A nanobody against a putative pre-16S rRNA nuclease, swap by swap

The target was a putative pre-16S rRNA nuclease from candidate-phyla bacteria, possibly just one domain of the protein. Its site spanned a helix running through A74 to K85, strand residues L62 and D94 to D97, and loop residues including I64, G68, F70 and R99.

Target sequence: MTKGKYLGIDFGDKRVGIAISDFNKEISFPRDFLEYKSTRGLITEIKKLCEEEQITKIVLGLPIQMDGTFGERAIETQKFFDKLKKHLQGIDIDFFDERLSTEYASKALHKQGIRAKEQKGKRDTLSAQIILQNYLNSLRSK

Starting nanobody: QVQLQESGGGLVQAGGSLRLSCAASGSNISNRLMGWYRQAPGKQREFVAISIGGSSTYAGSVKGRFTISRDNAKNTVYLQMNSLEPEDTAVYYCNVLYGSAIYWGQGTQVTVSA

Folding the sequences together gives this model.
Amino acid sequence: MTKGKYLGIDFGDKRVGIAISDFNKEISFPRDFLEYKSTRGLITEIKKLCEEEQITKIVLGLPIQMDGTFGERAIETQKFFDKLKKHLQGIDIDFFDERLSTEYASKALHKQGIRAKEQKGKRDTLSAQIILQNYLNSLRSK
Amino acid sequence: QVQLQESGGGLVQAGGSLRLSCAASGSNISNRLMGWYRQAPGKQREFVAISIGGSSTYAGSVKGRFTISRDNAKNTVYLQMNSLEPEDTAVYYCNVLYGSAIYWGQGTQVTVSA
């Protein structure tokens, strides 16, 4: 098991959701989102966060359409991945299917008794956490 | 430019197995989104499996029977197909999302006889 933490990213056009694992890589915790004002600025903020939190892997959410095809958001996310990989040497970067994270986020909020009207903002806040948590869980099921 | 070539298709009896290969050239496909799709005559192309980083996902009709895998050293993705049924008969295509474009292979025919 590599020392350090994992960083989950839900890439969006206005905001970038952030989550960070514990040291044992068992539980993910949400962090404040980053504003997407420029690619250079965003990469700088992520690099700083990775250094501060001793991140060894980034898990990038990939929005795949329900029919399994790649849409424009998947294209934009993969472009962002390429820029991360170019600028973040020594940090492993991987993808995770967001279709499952959306389903889990809805079930998690429903299990907590949060009504549909209240879920809107909470779902956006939870997305990076769910992406990272699902990734962490997938490592143990294999 | 990425070029994809599928192979491994053929005729097989129901209950049999086949392993499809999708070899990529022109660019390294490690860490790229790749998928398998299939199209039976007169039907729409349908999703079969996607390989995404350390994860894979499957259509419900093939889950438990098909396994997607990668060999990054060979720049190749595989689809292991077990317990084949006549309904699995189709042309199978692989694709990759590379840069801003989706690249498709030419397809390989899989025919499952009763």

The binder was a 114-residue VHH, numbered sequentially along its chain, without an antibody numbering scheme. All structures and binding effects here were computed, and none was measured. A script chose the swaps, making each mutant from the running best, which began as the starting nanobody.

1. The first mutant combined G53→R and T57→H in CDR2. G53 had grazed the target's D94 and F95, and T57 had hydrogen-bonded to its R99. The predicted effect was negative, and the starting design stayed. The mutant could not be placed reliably on the target. Arginine may have been too bulky so near the strand, although histidine could also have been responsible.

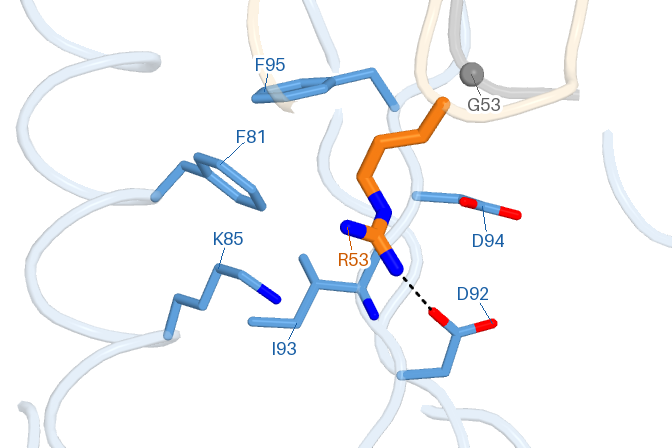
G53→R beside target residues F81, K85 and D92 to F95, with the old side chain in gray, the new one in orange and the target's residues in blue. Each close-up shows one of several predicted models, with close polar atoms joined by dashes; the description keeps to bonds found in a majority of the models.

2. N31→D changed a CDR1 residue that rested against the target's F81. This mutant was a better predicted binder and became the running best. D31 formed a salt bridge with the target's K85, and the binder's L33 gained contact with target F95. Aspartate has nearly the shape of asparagine but adds a negative charge, whose attraction to the lysine probably outweighed repulsion from the target's nearby D82.

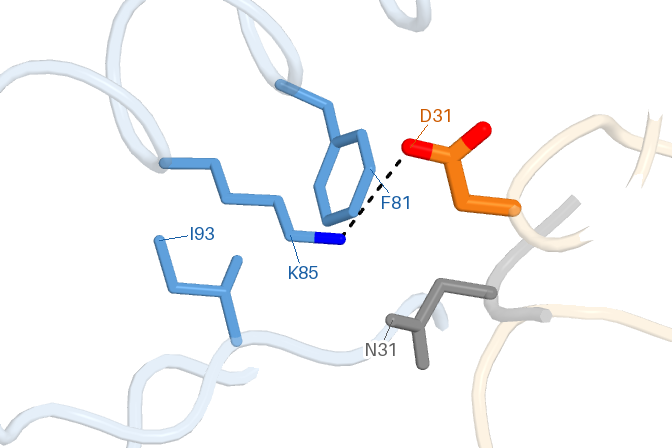
N31→D with target residues F81, K85 and I93.

3. G54→E replaced a CDR2 glycine whose backbone hydrogen-bonded to the target's D94. The calculation showed essentially no change, so the swap was not kept. E54 lost that bond and set its negative charge near D94, while the binder's L33 slipped off target F95. The contacts did not explain why these apparent drawbacks cost so little.

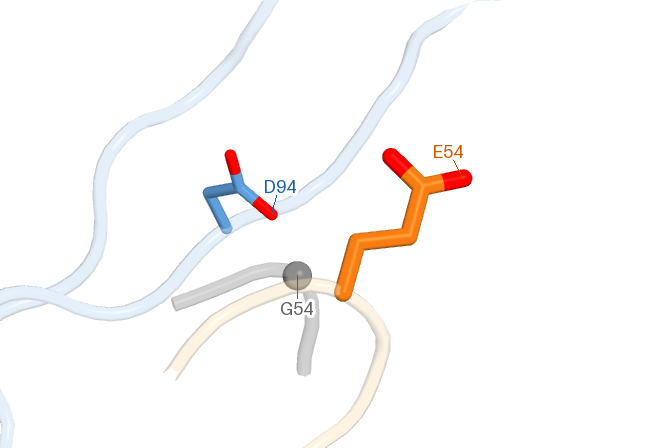
G54→E with the target's D94.

4. G54→N and S55→N came together in CDR2. G54 had its backbone bond to the target's D94, and S55 only brushed D94 and F95. The pair was computed to be favorable, and both swaps were carried forward. N54 kept the backbone bond and also leaned on D94, while N55 hydrogen-bonded to the backbone of target F95. Neutral amides plausibly suited the strand's exposed polar groups, but neither swap could be credited alone.

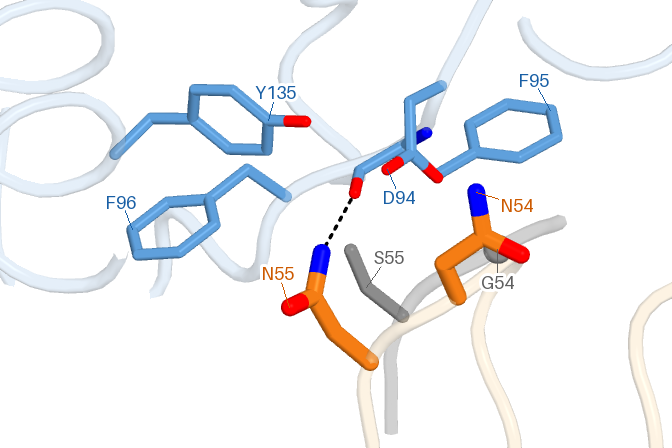
G54→N and S55→N with target residues D94, F95, F96 and Y135.

5. G35→R in CDR1 was paired with N95→S in CDR3. Both original residues faced the target's F70, the glycine lightly and the asparagine more closely. The predicted effect was strongly negative, with no dependable model of the complex, and the pair was dropped. A long, charged arginine may have found no room beside the aromatic ring, and the shorter serine may have covered less of it.

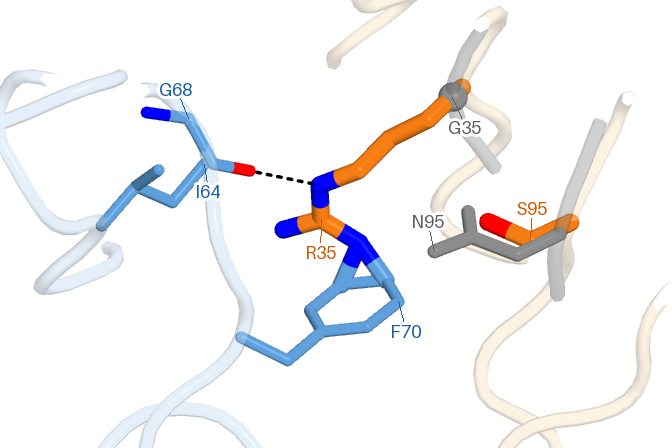
G35→R and N95→S with target residues I64, G68 and F70.

6. This mutant carried T57→G in CDR2 and L97→F in CDR3. T57 was hydrogen-bonded to the target's D97 and R99. L97 nestled among target F70, A74, I75 and Q78, with a backbone bond to Q78. The calculation heavily disfavored the mutant, which was discarded. Its position on the target was uncertain. Glycine removed a hydrogen-bonding side chain, and a rigid phenyl ring may have overfilled the leucine's niche.

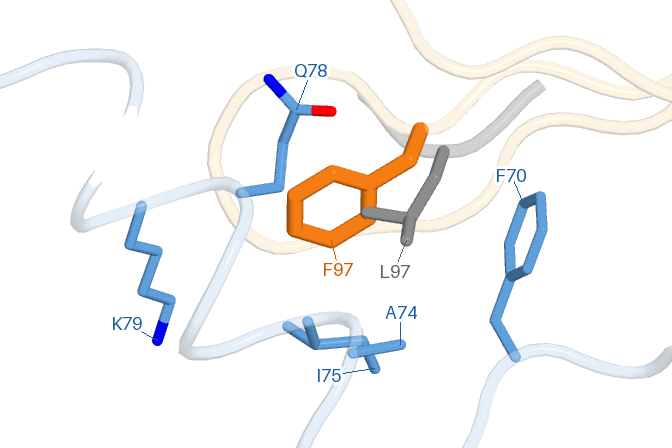
L97→F with target residues F70, A74, I75, Q78 and K79.

7. I52→R in CDR2 accompanied Y98→F in CDR3. I52 lay against the target's L62, F95 and D97, whereas Y98 merely skimmed its Q78. The result was a far poorer predicted binder, and the running best stood. No trustworthy arrangement emerged. Pushing a charge into a largely hydrophobic patch seemed a likelier cause than removing a peripheral hydroxyl, though the two were not separated.

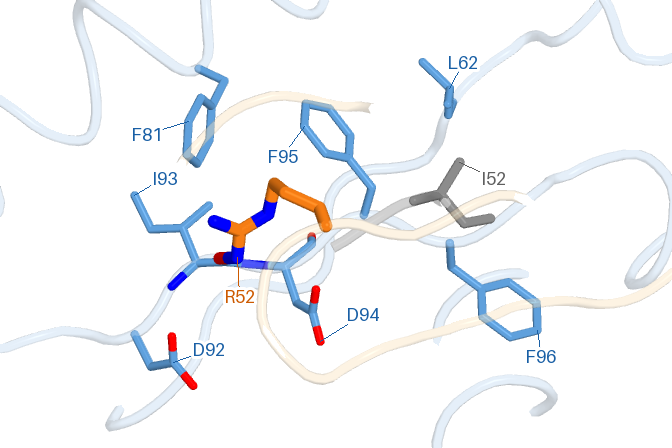
I52→R with target residues L62, F81 and D92 to F96.

8. L33→F in CDR1 was combined with S100→R in CDR3. L33 touched the target's L62, F70, Q78 and F95 and made a backbone bond to Q78, while S100 hydrogen-bonded to target K79. Predicted binding stayed about level, and neither swap was retained. F33 gave up L62 but reached P63, T77 and F81. R100 put a positive charge near K79, and the binder's D31 and I50 lost touch with target F81 and I64, respectively. Broader packing may have offset the repulsion and lost contacts.

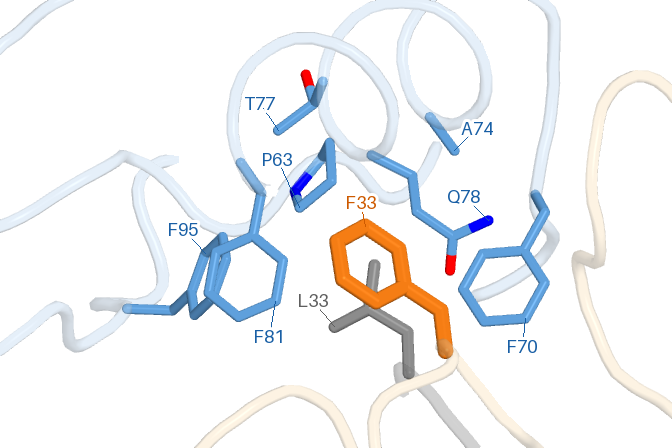
L33→F with target residues P63, F70, A74, T77, Q78, F81 and F95.

9. D31→F and S100→V altered CDR1 and CDR3. D31 sat against the target's F81 and formed the salt bridge with K85, and S100 had its bond to K79. This mutant was expected to be a much weaker binder and was set aside. The model could not settle on a binding mode. Both swaps put hydrophobic groups where polar ones had met target lysines, which probably cost more than any aromatic contact with F81 could repay.

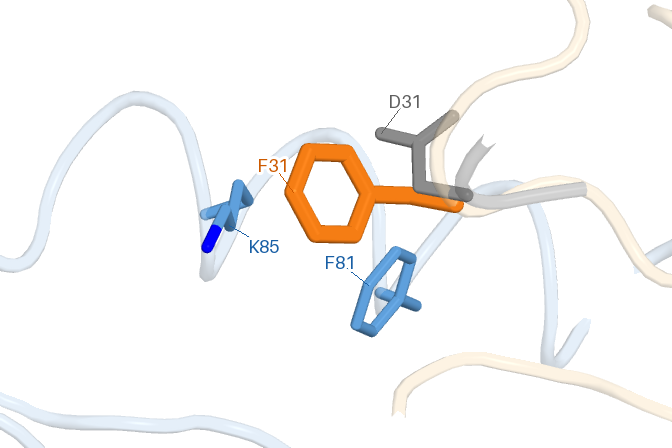
D31→F with the target's F81 and K85.

10. D31→I was tried with Y98→N. Again D31 started out against the target's F81 and K85, and Y98 at the fringe of Q78. The pair was computed to be highly unfavorable and went no further. There was no credible complex to inspect. Isoleucine could not make the salt bridge, but the uncharged N31 of the starting design had still allowed a modelled interface. Hydrophobic branching at 31, or the loss of the tyrosine ring, may therefore have added to the damage.

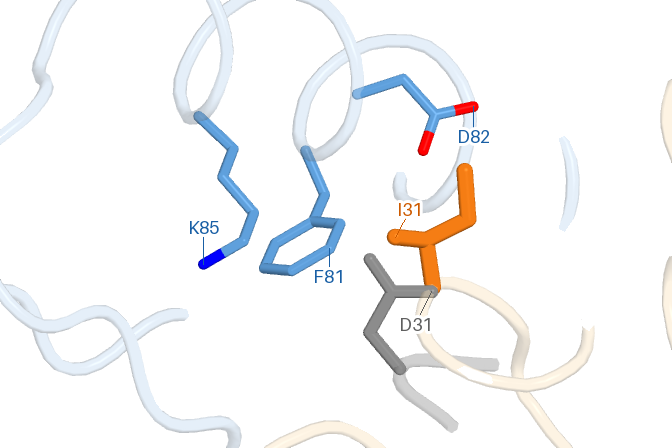
D31→I with target residues F81, D82 and K85.

11. R32→T and L33→W changed neighbors in CDR1. R32 lay along the target's Q78 and formed a salt bridge with D82, and L33 contacted L62, F70, Q78 and F95. The calculation disfavored this mutant, leaving the running best in place. The nanobody shifted, and T32 only grazed Q78. W33 spread onto target P63, A74, T77 and F81 but lost L62 and the backbone bond to Q78. Some contacts appeared elsewhere, including the binder's W104 against target T69. However, the salt bridges to D82 and K85 both vanished, and the extra packing apparently could not compensate.

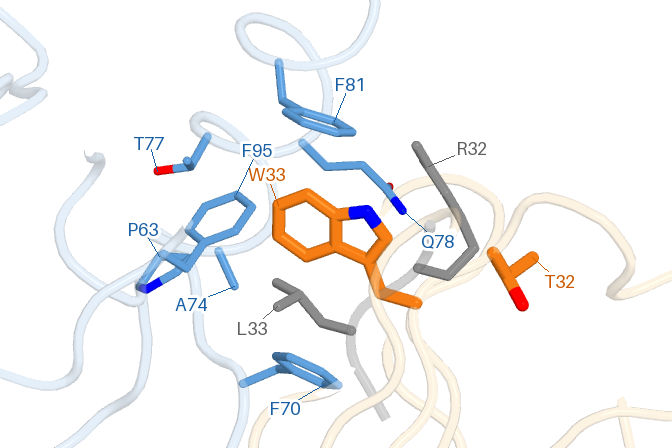
L33→W and R32→T with target residues P63, F70, A74, T77, Q78, F81 and F95.

12. R32→H in CDR1 came with N95→F in CDR3. R32 had its contacts with the target's Q78 and D82, and N95 rested on target F70. The mutant was a much poorer predicted binder and was not kept. Its placement was unresolved. Histidine, shorter and mostly neutral, was unlikely to preserve the salt bridge, and phenylalanine may have crowded F70.

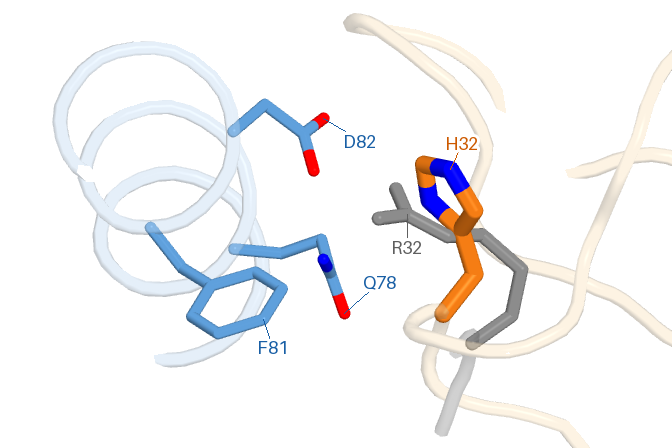
R32→H with target residues Q78, F81 and D82.

13. L33→P in CDR1 was paired with I52→V in CDR2. L33 met the target's L62, F70, Q78 and F95, and I52 met its L62, F95 and D97. The predicted effect was positive, making this the running best. P33 retained L62, F70 and F95 but let go of Q78, backbone bond included. V52 kept the isoleucine's partners and added F96. In CDR3, S100 settled against target K79 and I102 against I75. Meanwhile the binder's R32 left Q78 and drew near the like-charged K85, I50 left F70, and N54 loosened from D94. Smaller hydrophobic side chains may have let the surfaces sit closer, and proline may have stiffened CDR1, but their shares were unknown.

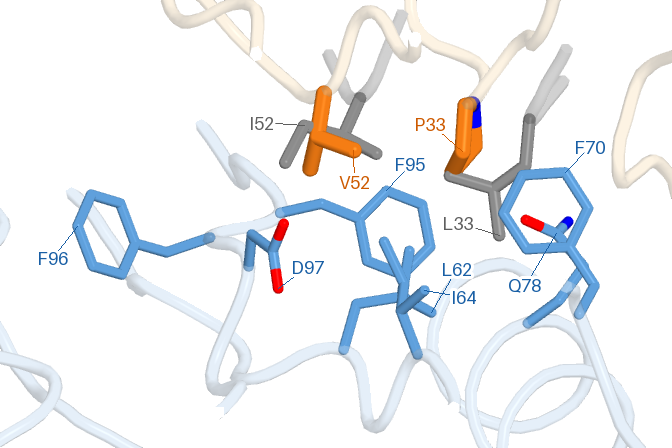
I52→V and L33→P with target residues L62, I64, F70, Q78, F95, F96 and D97.

14. V52→N was a lone swap at the valine touching the target's L62, F95, F96 and D97. It was strongly disfavored by the calculation, so valine stayed. N52 held on to F95 only. New contacts from the binder's N54 to target D94, and from its Y37 to G68, did not rescue the mutant. Since the two side chains are similar in size, the likely problem was a polar amide in a hydrophobic spot, consistent with the earlier arginine result.

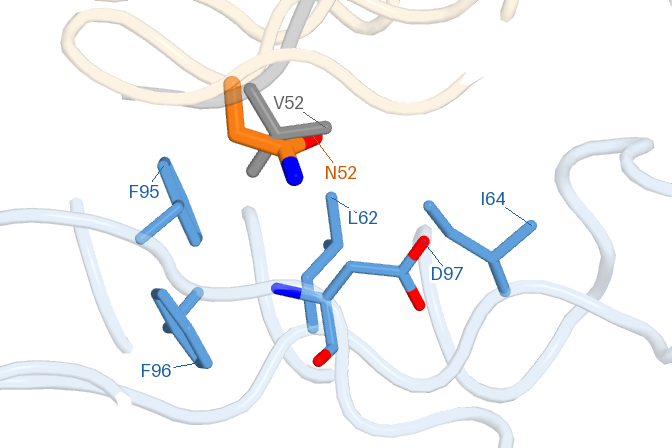
V52→N with target residues L62, I64, F95, F96 and D97.

15. N54→R and T57→N both fell in CDR2. By now N54 was only just in reach of the target's D94, while T57 hydrogen-bonded to R99. The computed effect was roughly neutral, and the running best was unchanged. R54 stretched to target Y135, and N57 made only glancing contact with D97 and R99. The binder's I50 traded target G68 for F70. The gains may have balanced the losses, or both positions may simply have been tolerant.

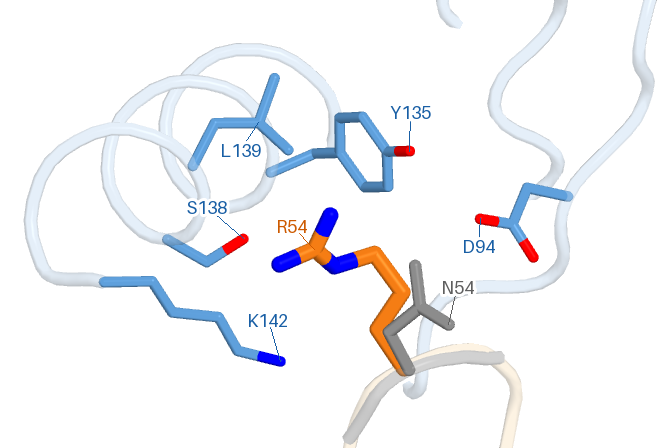
N54→R with target residues D94, Y135, S138, L139 and K142.

16. P33→M in CDR1 was joined by L97→E in CDR3. P33 sat against the target's L62, F70 and F95, and L97 against its F70, A74, I75 and Q78. The mutant was expected to bind far more weakly and was rejected. No convincing complex was produced. Burying glutamate among mostly nonpolar residues was the likelier culprit, since position 33 had accommodated other large hydrophobic side chains, though methionine was not tested alone.

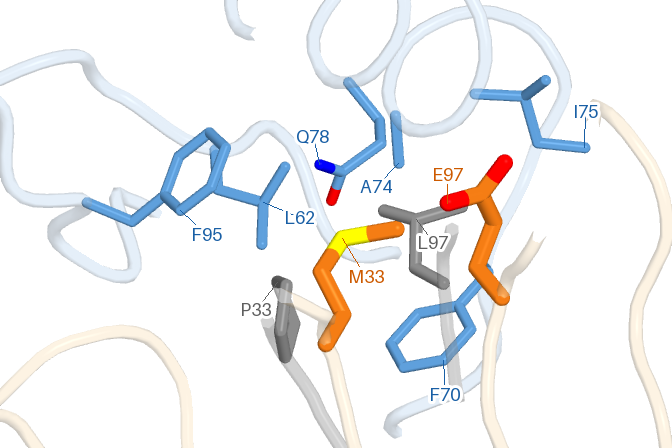
P33→M and L97→E with target residues L62, F70, A74, I75, Q78 and F95.

The overall best was mutant 13, carrying N31→D, L33→P, I52→V, G54→N and S55→N. It was a far better predicted binder than the starting nanobody, and its interface was modelled with confidence.

Final nanobody: QVQLQESGGGLVQAGGSLRLSCAASGSNISDRPMGWYRQAPGKQREFVAISVGNNSTYAGSVKGRFTISRDNAKNTVYLQMNSLEPEDTAVYYCNVLYGSAIYWGQGTQVTVSA

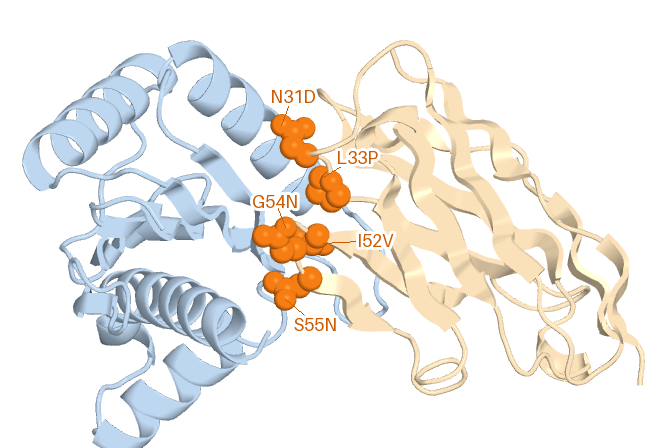
The whole final complex, with the target in pale blue, the binder in pale orange and the side chains that differ from the start as orange spheres.

For this target, the predictions favored compact hydrophobic side chains at the center. The binder's P33 and V52 covered target L62 and F95, while L97 and I102 lay against F70 and I75, with N95 also touching F70. Binder I50 and framework residues Y37 and F47 held the loop around target G68. Beside this core, the predictions favored complementary charges, with D31 facing target K85 and R32 facing D82. The binder's edge seemed more forgiving: asparagines at 54 and 55 helped as a pair, but 54 accepted either charge, and T57's bond to target R99 could be lost in one mutant at little net predicted cost.

The clearest thing to avoid was a polar side chain at binder position 52. Evidence from paired swaps also argued against charge or extra bulk at 97, hydrophobic residues at 31, removing the arginine at 32, and arginine in place of the glycines at 35 and 53. Aromatic rings at 33 touched more of the target, yet neither mutant carrying one improved predicted binding.